# Minibinder design against a RovC-like DNA binding domain protein

The target was the T6SS transcription factor RovC-like DNA binding domain-containing protein from Sphingomonadaceae, or possibly one domain of it.

Target sequence: MMSGKHFEDRAPDPPQLTVYDEEHLADYLRLLDADDDGTDWRDIAVRIFGIDPAAEPERAQEMHASHLARARWMTEVGYAWLLGPLATKQR

Starting minibinder: MLREIFEIVLEIAKQFPGGSKSEIKRMAKSEVFNYLKEYLKDEFSEEELDRSLDKFVDNVVNGVLKDLQ

All structures and binding effects described here were predicted computationally, and none was measured.

## Design 1: F44M

F44M, in a binder loop, was predicted to stabilize the complex. Phe44 had rested against target Ala26, Leu29 and Arg30, and methionine kept Ala26 and Arg30 but gave up Leu29. Next door, binder Glu43 no longer sat near the like-charged target Asp27. The more flexible side chain may have let the loop settle with less repulsion. This became the best design so far.

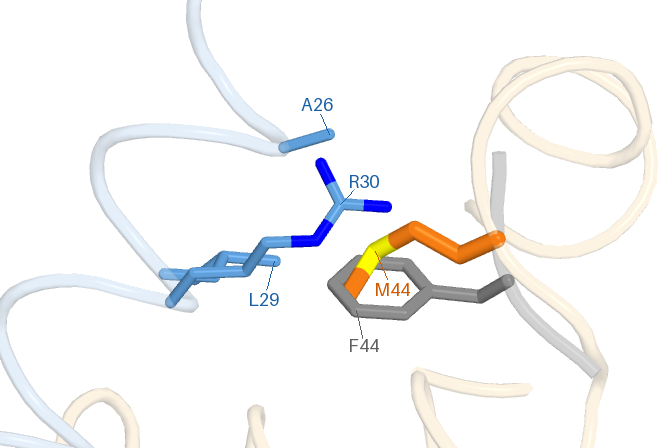
F44M beside target Ala26, Leu29 and Arg30, with the old side chain in gray, the new one in orange and target residues in blue. Here and below, any dashes link polar atoms that lie close in one sampled model; some don't hold up in repeat predictions, and the text doesn't count them.

## Design 2: R51K

Computed binding held level with R51K in binder helix 3. Arg51 had formed a salt bridge with target Asp33, and lysine paired with both Asp33 and Asp37. The extra pairing brought no evident gain, perhaps because charged groups give up favorable hydration when they meet. Arg51 stayed.

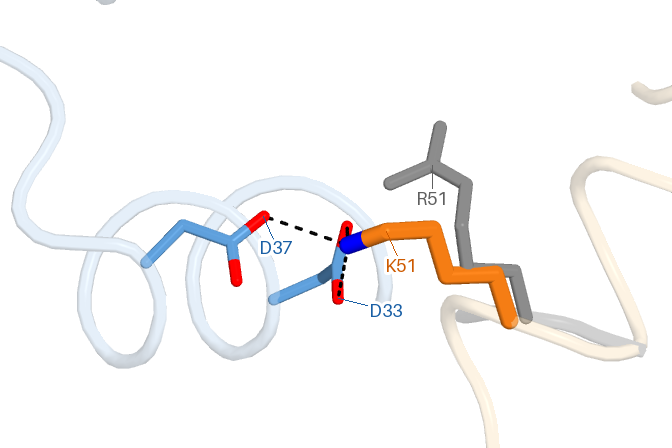
R51K with target Asp33 and Asp37.

## Design 3: I5Y/S52K

Combining I5Y in helix 1 with S52K in helix 3 ranked worse than the best design so far. Ile5 had only grazed target Leu25, and tyrosine found no lasting contact. Lys52 retained serine's contact with target Leu29, reached Arg30 and formed a salt bridge with Asp33.

Around it, binder Arg51 lost its own bridge to Asp33, while binder Leu53 and Lys55 came away from target Leu29 and Leu32, respectively. New contacts of binder Met44 with target Leu29 and binder Phe56 with target Met74 did not compensate. Lysine may have displaced its neighbors, but neither change was tested alone, and both were dropped.

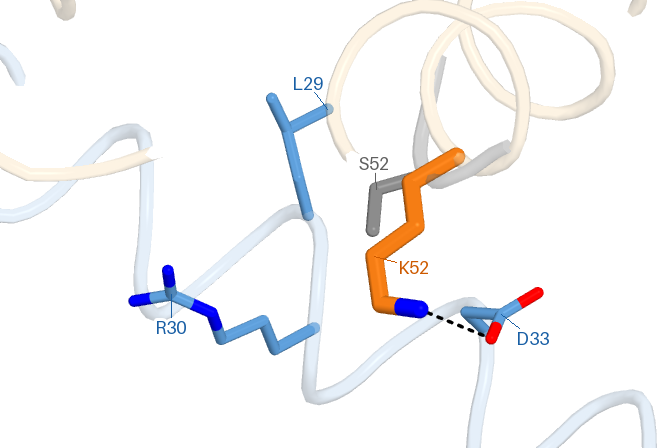
S52K with target Leu29, Arg30 and Asp33.

## Design 4: F56Y

F56Y in helix 3 was predicted to be deleterious. Both rings lay against target Leu29, Leu32 and Thr75, so the contacts alone did not explain the result. One plausible cost was placing a hydroxyl in largely nonpolar surroundings, where it would shed water without gaining a hydrogen bond. Phe56 was retained.

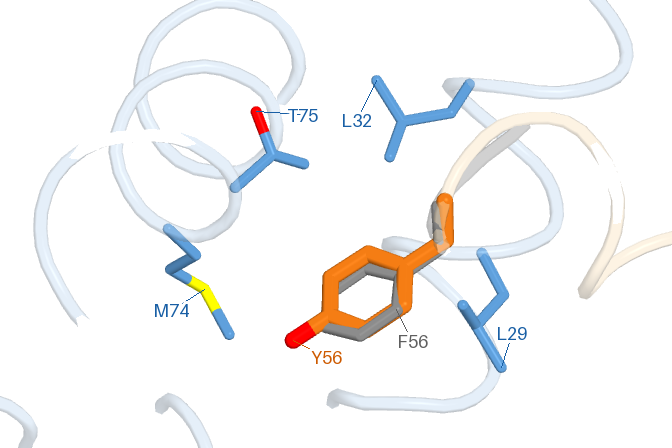
F56Y among target Leu29, Leu32, Met74 and Thr75.

## Design 5: K55Y/F56M

With K55Y/F56M in helix 3, computed binding went down. Lys55 had touched target Leu32 and formed a salt bridge with Asp36, whereas tyrosine kept only Leu32. Met56 still met target Leu29 and Thr75 but lacked phenylalanine's contact with Leu32. Binder Glu48 and Ser52 gained packing against target Arg30 and Asp33, respectively. The missing charge pair, the missing ring at position 56 or both could have been responsible, and neither change was kept.

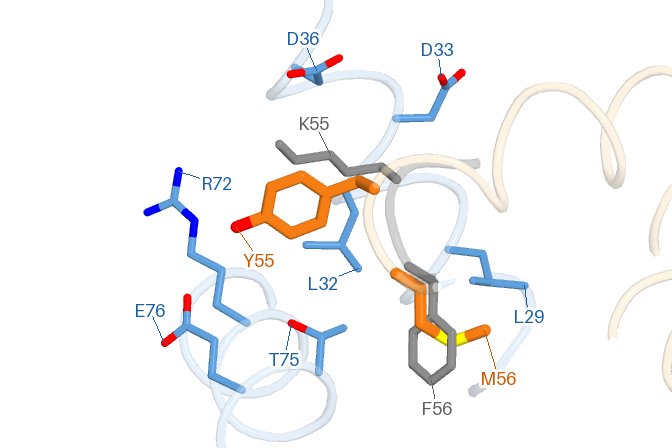
K55Y/F56M with nearby target residues, including Leu29, Leu32, Asp36 and Thr75.

## Design 6: G63M

G63M, toward the end of helix 3, was predicted to be neutral. Glycine had scarcely reached target Tyr79, while methionine leaned on Glu76 and Tyr79 and made a backbone hydrogen bond to Tyr79. The cost of ordering a long, flexible side chain may have canceled the added contact. The change was not carried forward.

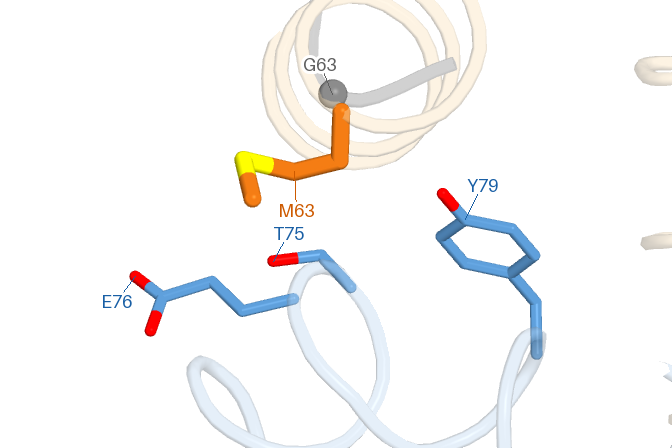
G63M near target Thr75, Glu76 and Tyr79.

## Design 7: L10Y

The ranking was essentially unchanged by L10Y in helix 1. Neither leucine nor tyrosine held a consistent contact with the target in this comparison, which suggested that the position lay at the edge of the interface, where a larger ring had little to offer. Leu10 remained.

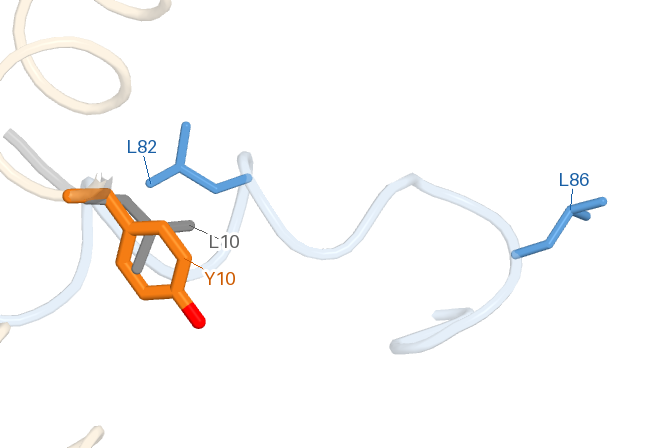
L10Y with target Leu82 and Leu86.

## Design 8: N59L/V60L

The helix 3 pair N59L/V60L was predicted to be beneficial. Leu59 lay against target Thr75, as asparagine had. Leu60 kept valine's contact with Thr75 and extended to target Tyr79, although elsewhere binder Leu2 lost touch with target Leu17.

Leucine favors helices more than asparagine or valine does, and it offers a nonpolar surface suited to a threonine methyl group and a tyrosine ring. Either effect could have helped, and the share of each change was unknown. Both joined F44M in the best design so far.

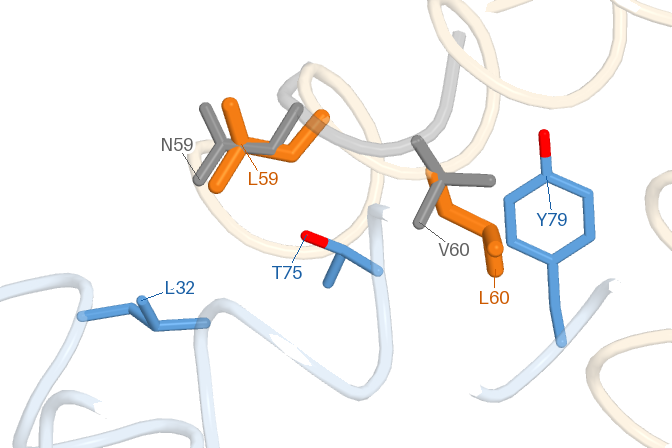
N59L/V60L beside target Leu32, Thr75 and Tyr79.

## Design 9: L10Q/E48F

L10Q in helix 1, together with E48F in helix 3, was predicted to destabilize the complex severely. Here Leu10 did touch target Leu83, and glutamine did too. Phe48 exchanged glutamate's salt bridge with target Arg30 for packing against Arg30 and Asp33, and binder Glu7 gained contact with target Leu83.

The design put a polar amide against a hydrophobic residue and a hydrophobic ring against charged ones. Either mismatch might have caused the large drop. Both changes were discarded.

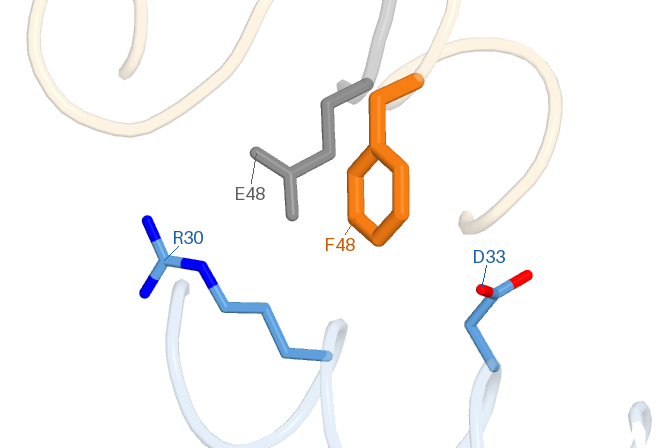
E48F with target Arg30 and Asp33.

## Design 10: G63S

Computed binding went up with G63S in helix 3. By this stage Gly63 already made a backbone hydrogen bond to target Tyr79. Serine preserved it, packed against that residue and added a hydrogen bond to the backbone of target Thr75. Binder Leu2 regained target Leu17, while binder Asp67 lost its packing with Tyr79.

A small hydroxyl able to reach the target backbone probably supplied what methionine had not, though methionine was tried before positions 59 and 60 changed. Ser63 was carried forward into the best design so far.

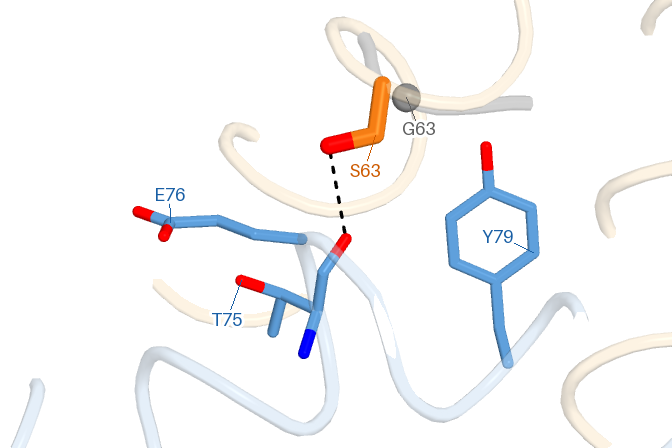
G63S near target Thr75, Glu76 and Tyr79.

## Design 11: E48Q

E48Q in helix 3 ranked level with the best design so far. Removing the charge broke the salt bridge to target Arg30 and left glutamine without a stable partner on the target. That bridge therefore seemed dispensable, and its loss alone was unlikely to explain the result for L10Q/E48F. Glu48 stayed.

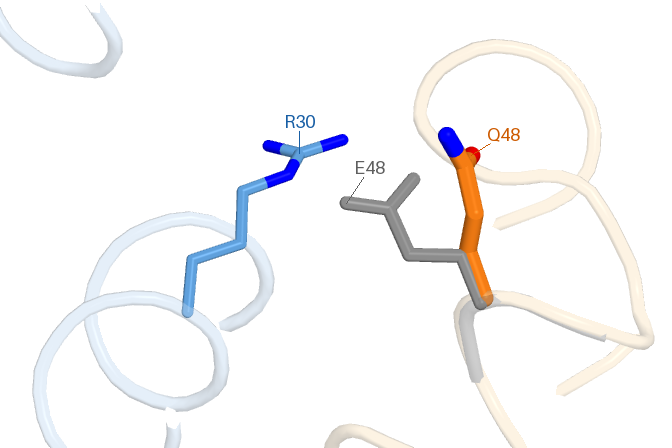
E48Q with target Arg30.

## Design 12: G19A

G19A, in a binder loop, made no appreciable difference to computed binding. Neither glycine nor alanine engaged the target, so the added methyl group appeared to be tolerated without contributing anything to the interface. The glycine was kept.

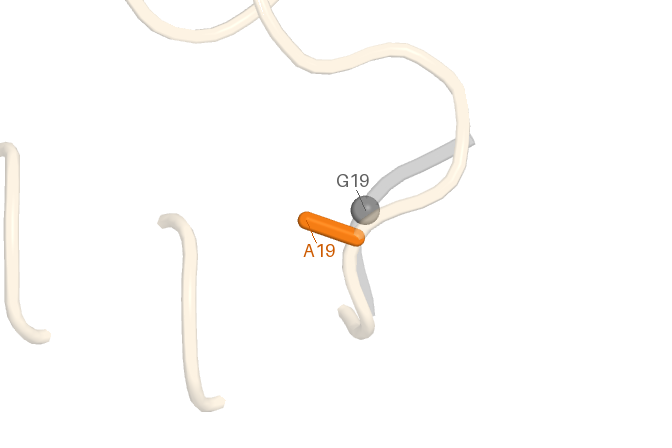
G19A, with no target residue close enough to be drawn.

## Design 13: V64E

V64E in helix 3 was predicted to destabilize the complex. Glutamate still touched target Tyr79, as valine had, but the neighboring binder Ser63 lost both its packing and its backbone hydrogen bond with Tyr79, gaining a bond to the backbone of target Glu76. A carboxylate beside the aromatic ring probably fitted poorly and disturbed the local arrangement. The change was rejected.

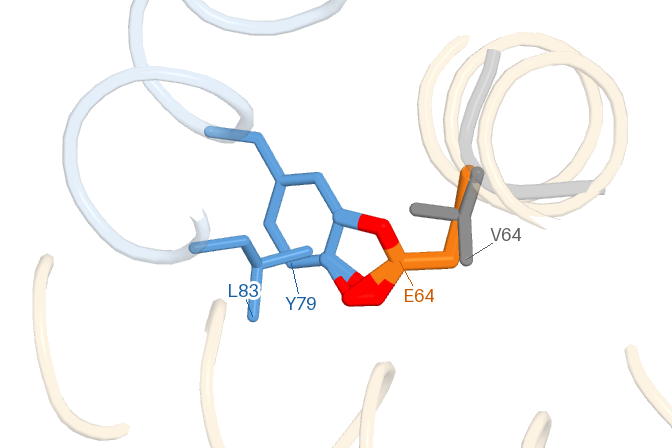
V64E beside target Tyr79 and Leu83.

## Design 14: E48D

Shortening the acidic side chain with E48D was predicted to be neutral. Aspartate maintained the salt bridge that glutamate had made with target Arg30. Together with E48Q, this suggested that the position accepted polar residues of differing length and charge. The best design so far was unchanged.

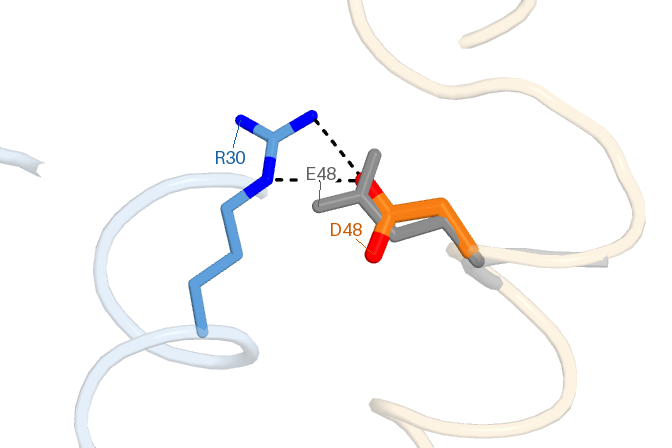
E48D with target Arg30.

## Design 15: R51K

R51K, now in a binder carrying Leu59, Leu60 and Ser63, again ranked about the same. As before, lysine kept arginine's salt bridge to target Asp33 and added Asp37. The changes farther along the helix had apparently made that pairing no more valuable, and Arg51 remained.

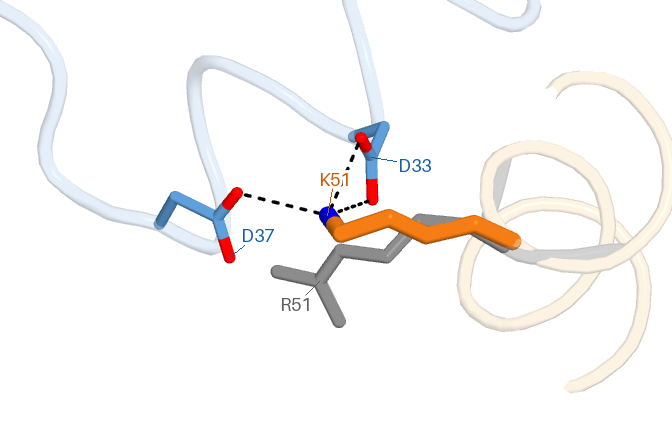
R51K beside target Asp33 and Asp37.

## Design 16: V64I

Computed binding was steady after V64I. Isoleucine sat against target Tyr79 just as valine had, and its extra carbon found no new partner. Set beside V64E, the result implied that nonpolar character mattered more here than a small difference in size. Val64 was retained.

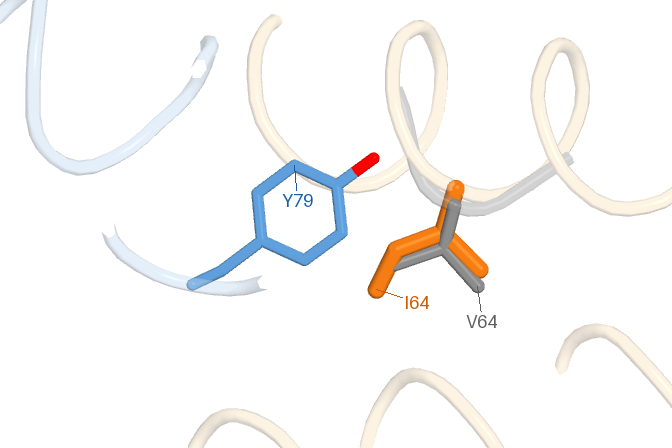
V64I with target Tyr79.

## Design 17: R51H

The prediction for R51H was neutral. Histidine replaced arginine's salt bridge to target Asp33 with a hydrogen bond to the same residue. Since histidine is mostly uncharged at neutral pH, a full positive charge seemed unnecessary at this position. The change was not adopted.

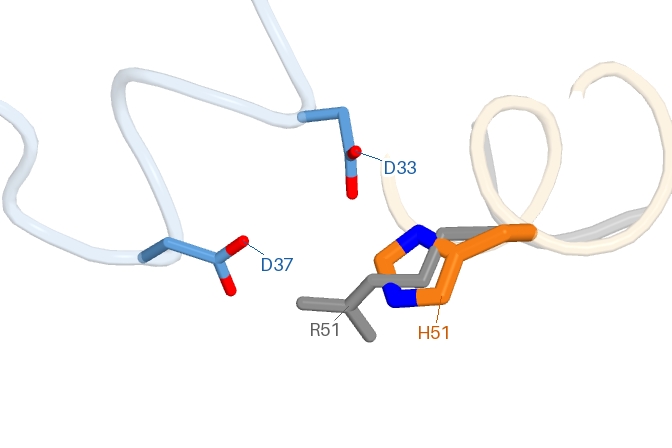
R51H near target Asp33 and Asp37.

## Design 18: E48D/V64I

E48D/V64I ranked on a par with the best design so far. Asp48 preserved the salt bridge to target Arg30, and Ile64 preserved the contact with target Tyr79. These changes, far apart on helix 3, had each been neutral alone and showed no sign of cooperating. Neither was kept.

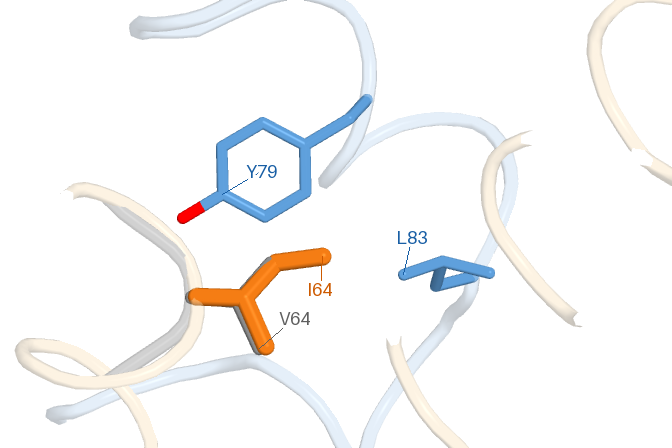
V64I beside target Tyr79 and Leu83.

## The final design: F44M/N59L/V60L/G63S

Design 10 was the best overall. It ranked far better than the starting minibinder, and its interface was predicted with confidence.

Final sequence: MLREIFEIVLEIAKQFPGGSKSEIKRMAKSEVFNYLKEYLKDEMSEEELDRSLDKFVDLLVNSVLKDLQ

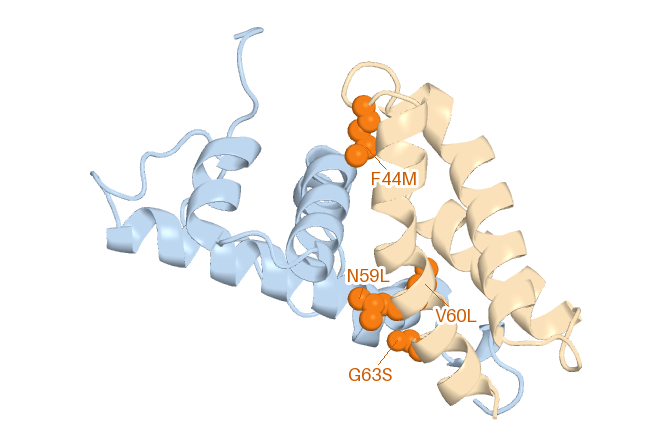
The whole final complex, with the target in pale blue, the binder in pale orange and the side chains that differ from the start as orange spheres.

## What this target wants from a binder

The predictions favored a largely nonpolar face on binder helix 3: phenylalanine at 56 against target Leu29, Leu32 and Thr75, the leucine pair at 59 and 60 over Thr75 and Tyr79, and valine or isoleucine at 64 against Tyr79. Within that face, they favored serine at 63, a small hydrogen bond donor within reach of the target backbone. Methionine was preferred to phenylalanine at loop position 44.

Binder Met1, Leu2, Arg3 and Phe6 covered another part of the modelled interface, including target Leu17, Glu22, Leu25 and Leu82, but were never varied. Binder Lys55 paired with target Asp36 and seemed worth keeping, although it was never changed alone. Positions 48 and 51 accepted several polar residues, and adding or removing their salt bridges in single changes made little predicted difference.

The predictions argued against a ring hydroxyl at binder position 56 and a negative charge at 64. They also disfavored I5Y/S52K, K55Y/F56M and especially L10Q/E48F, with the blame inside each pair unresolved. Overall, they favored keeping nonpolar side chains on the target's leucines and Tyr79, and polar ones at the positions facing its charged rim.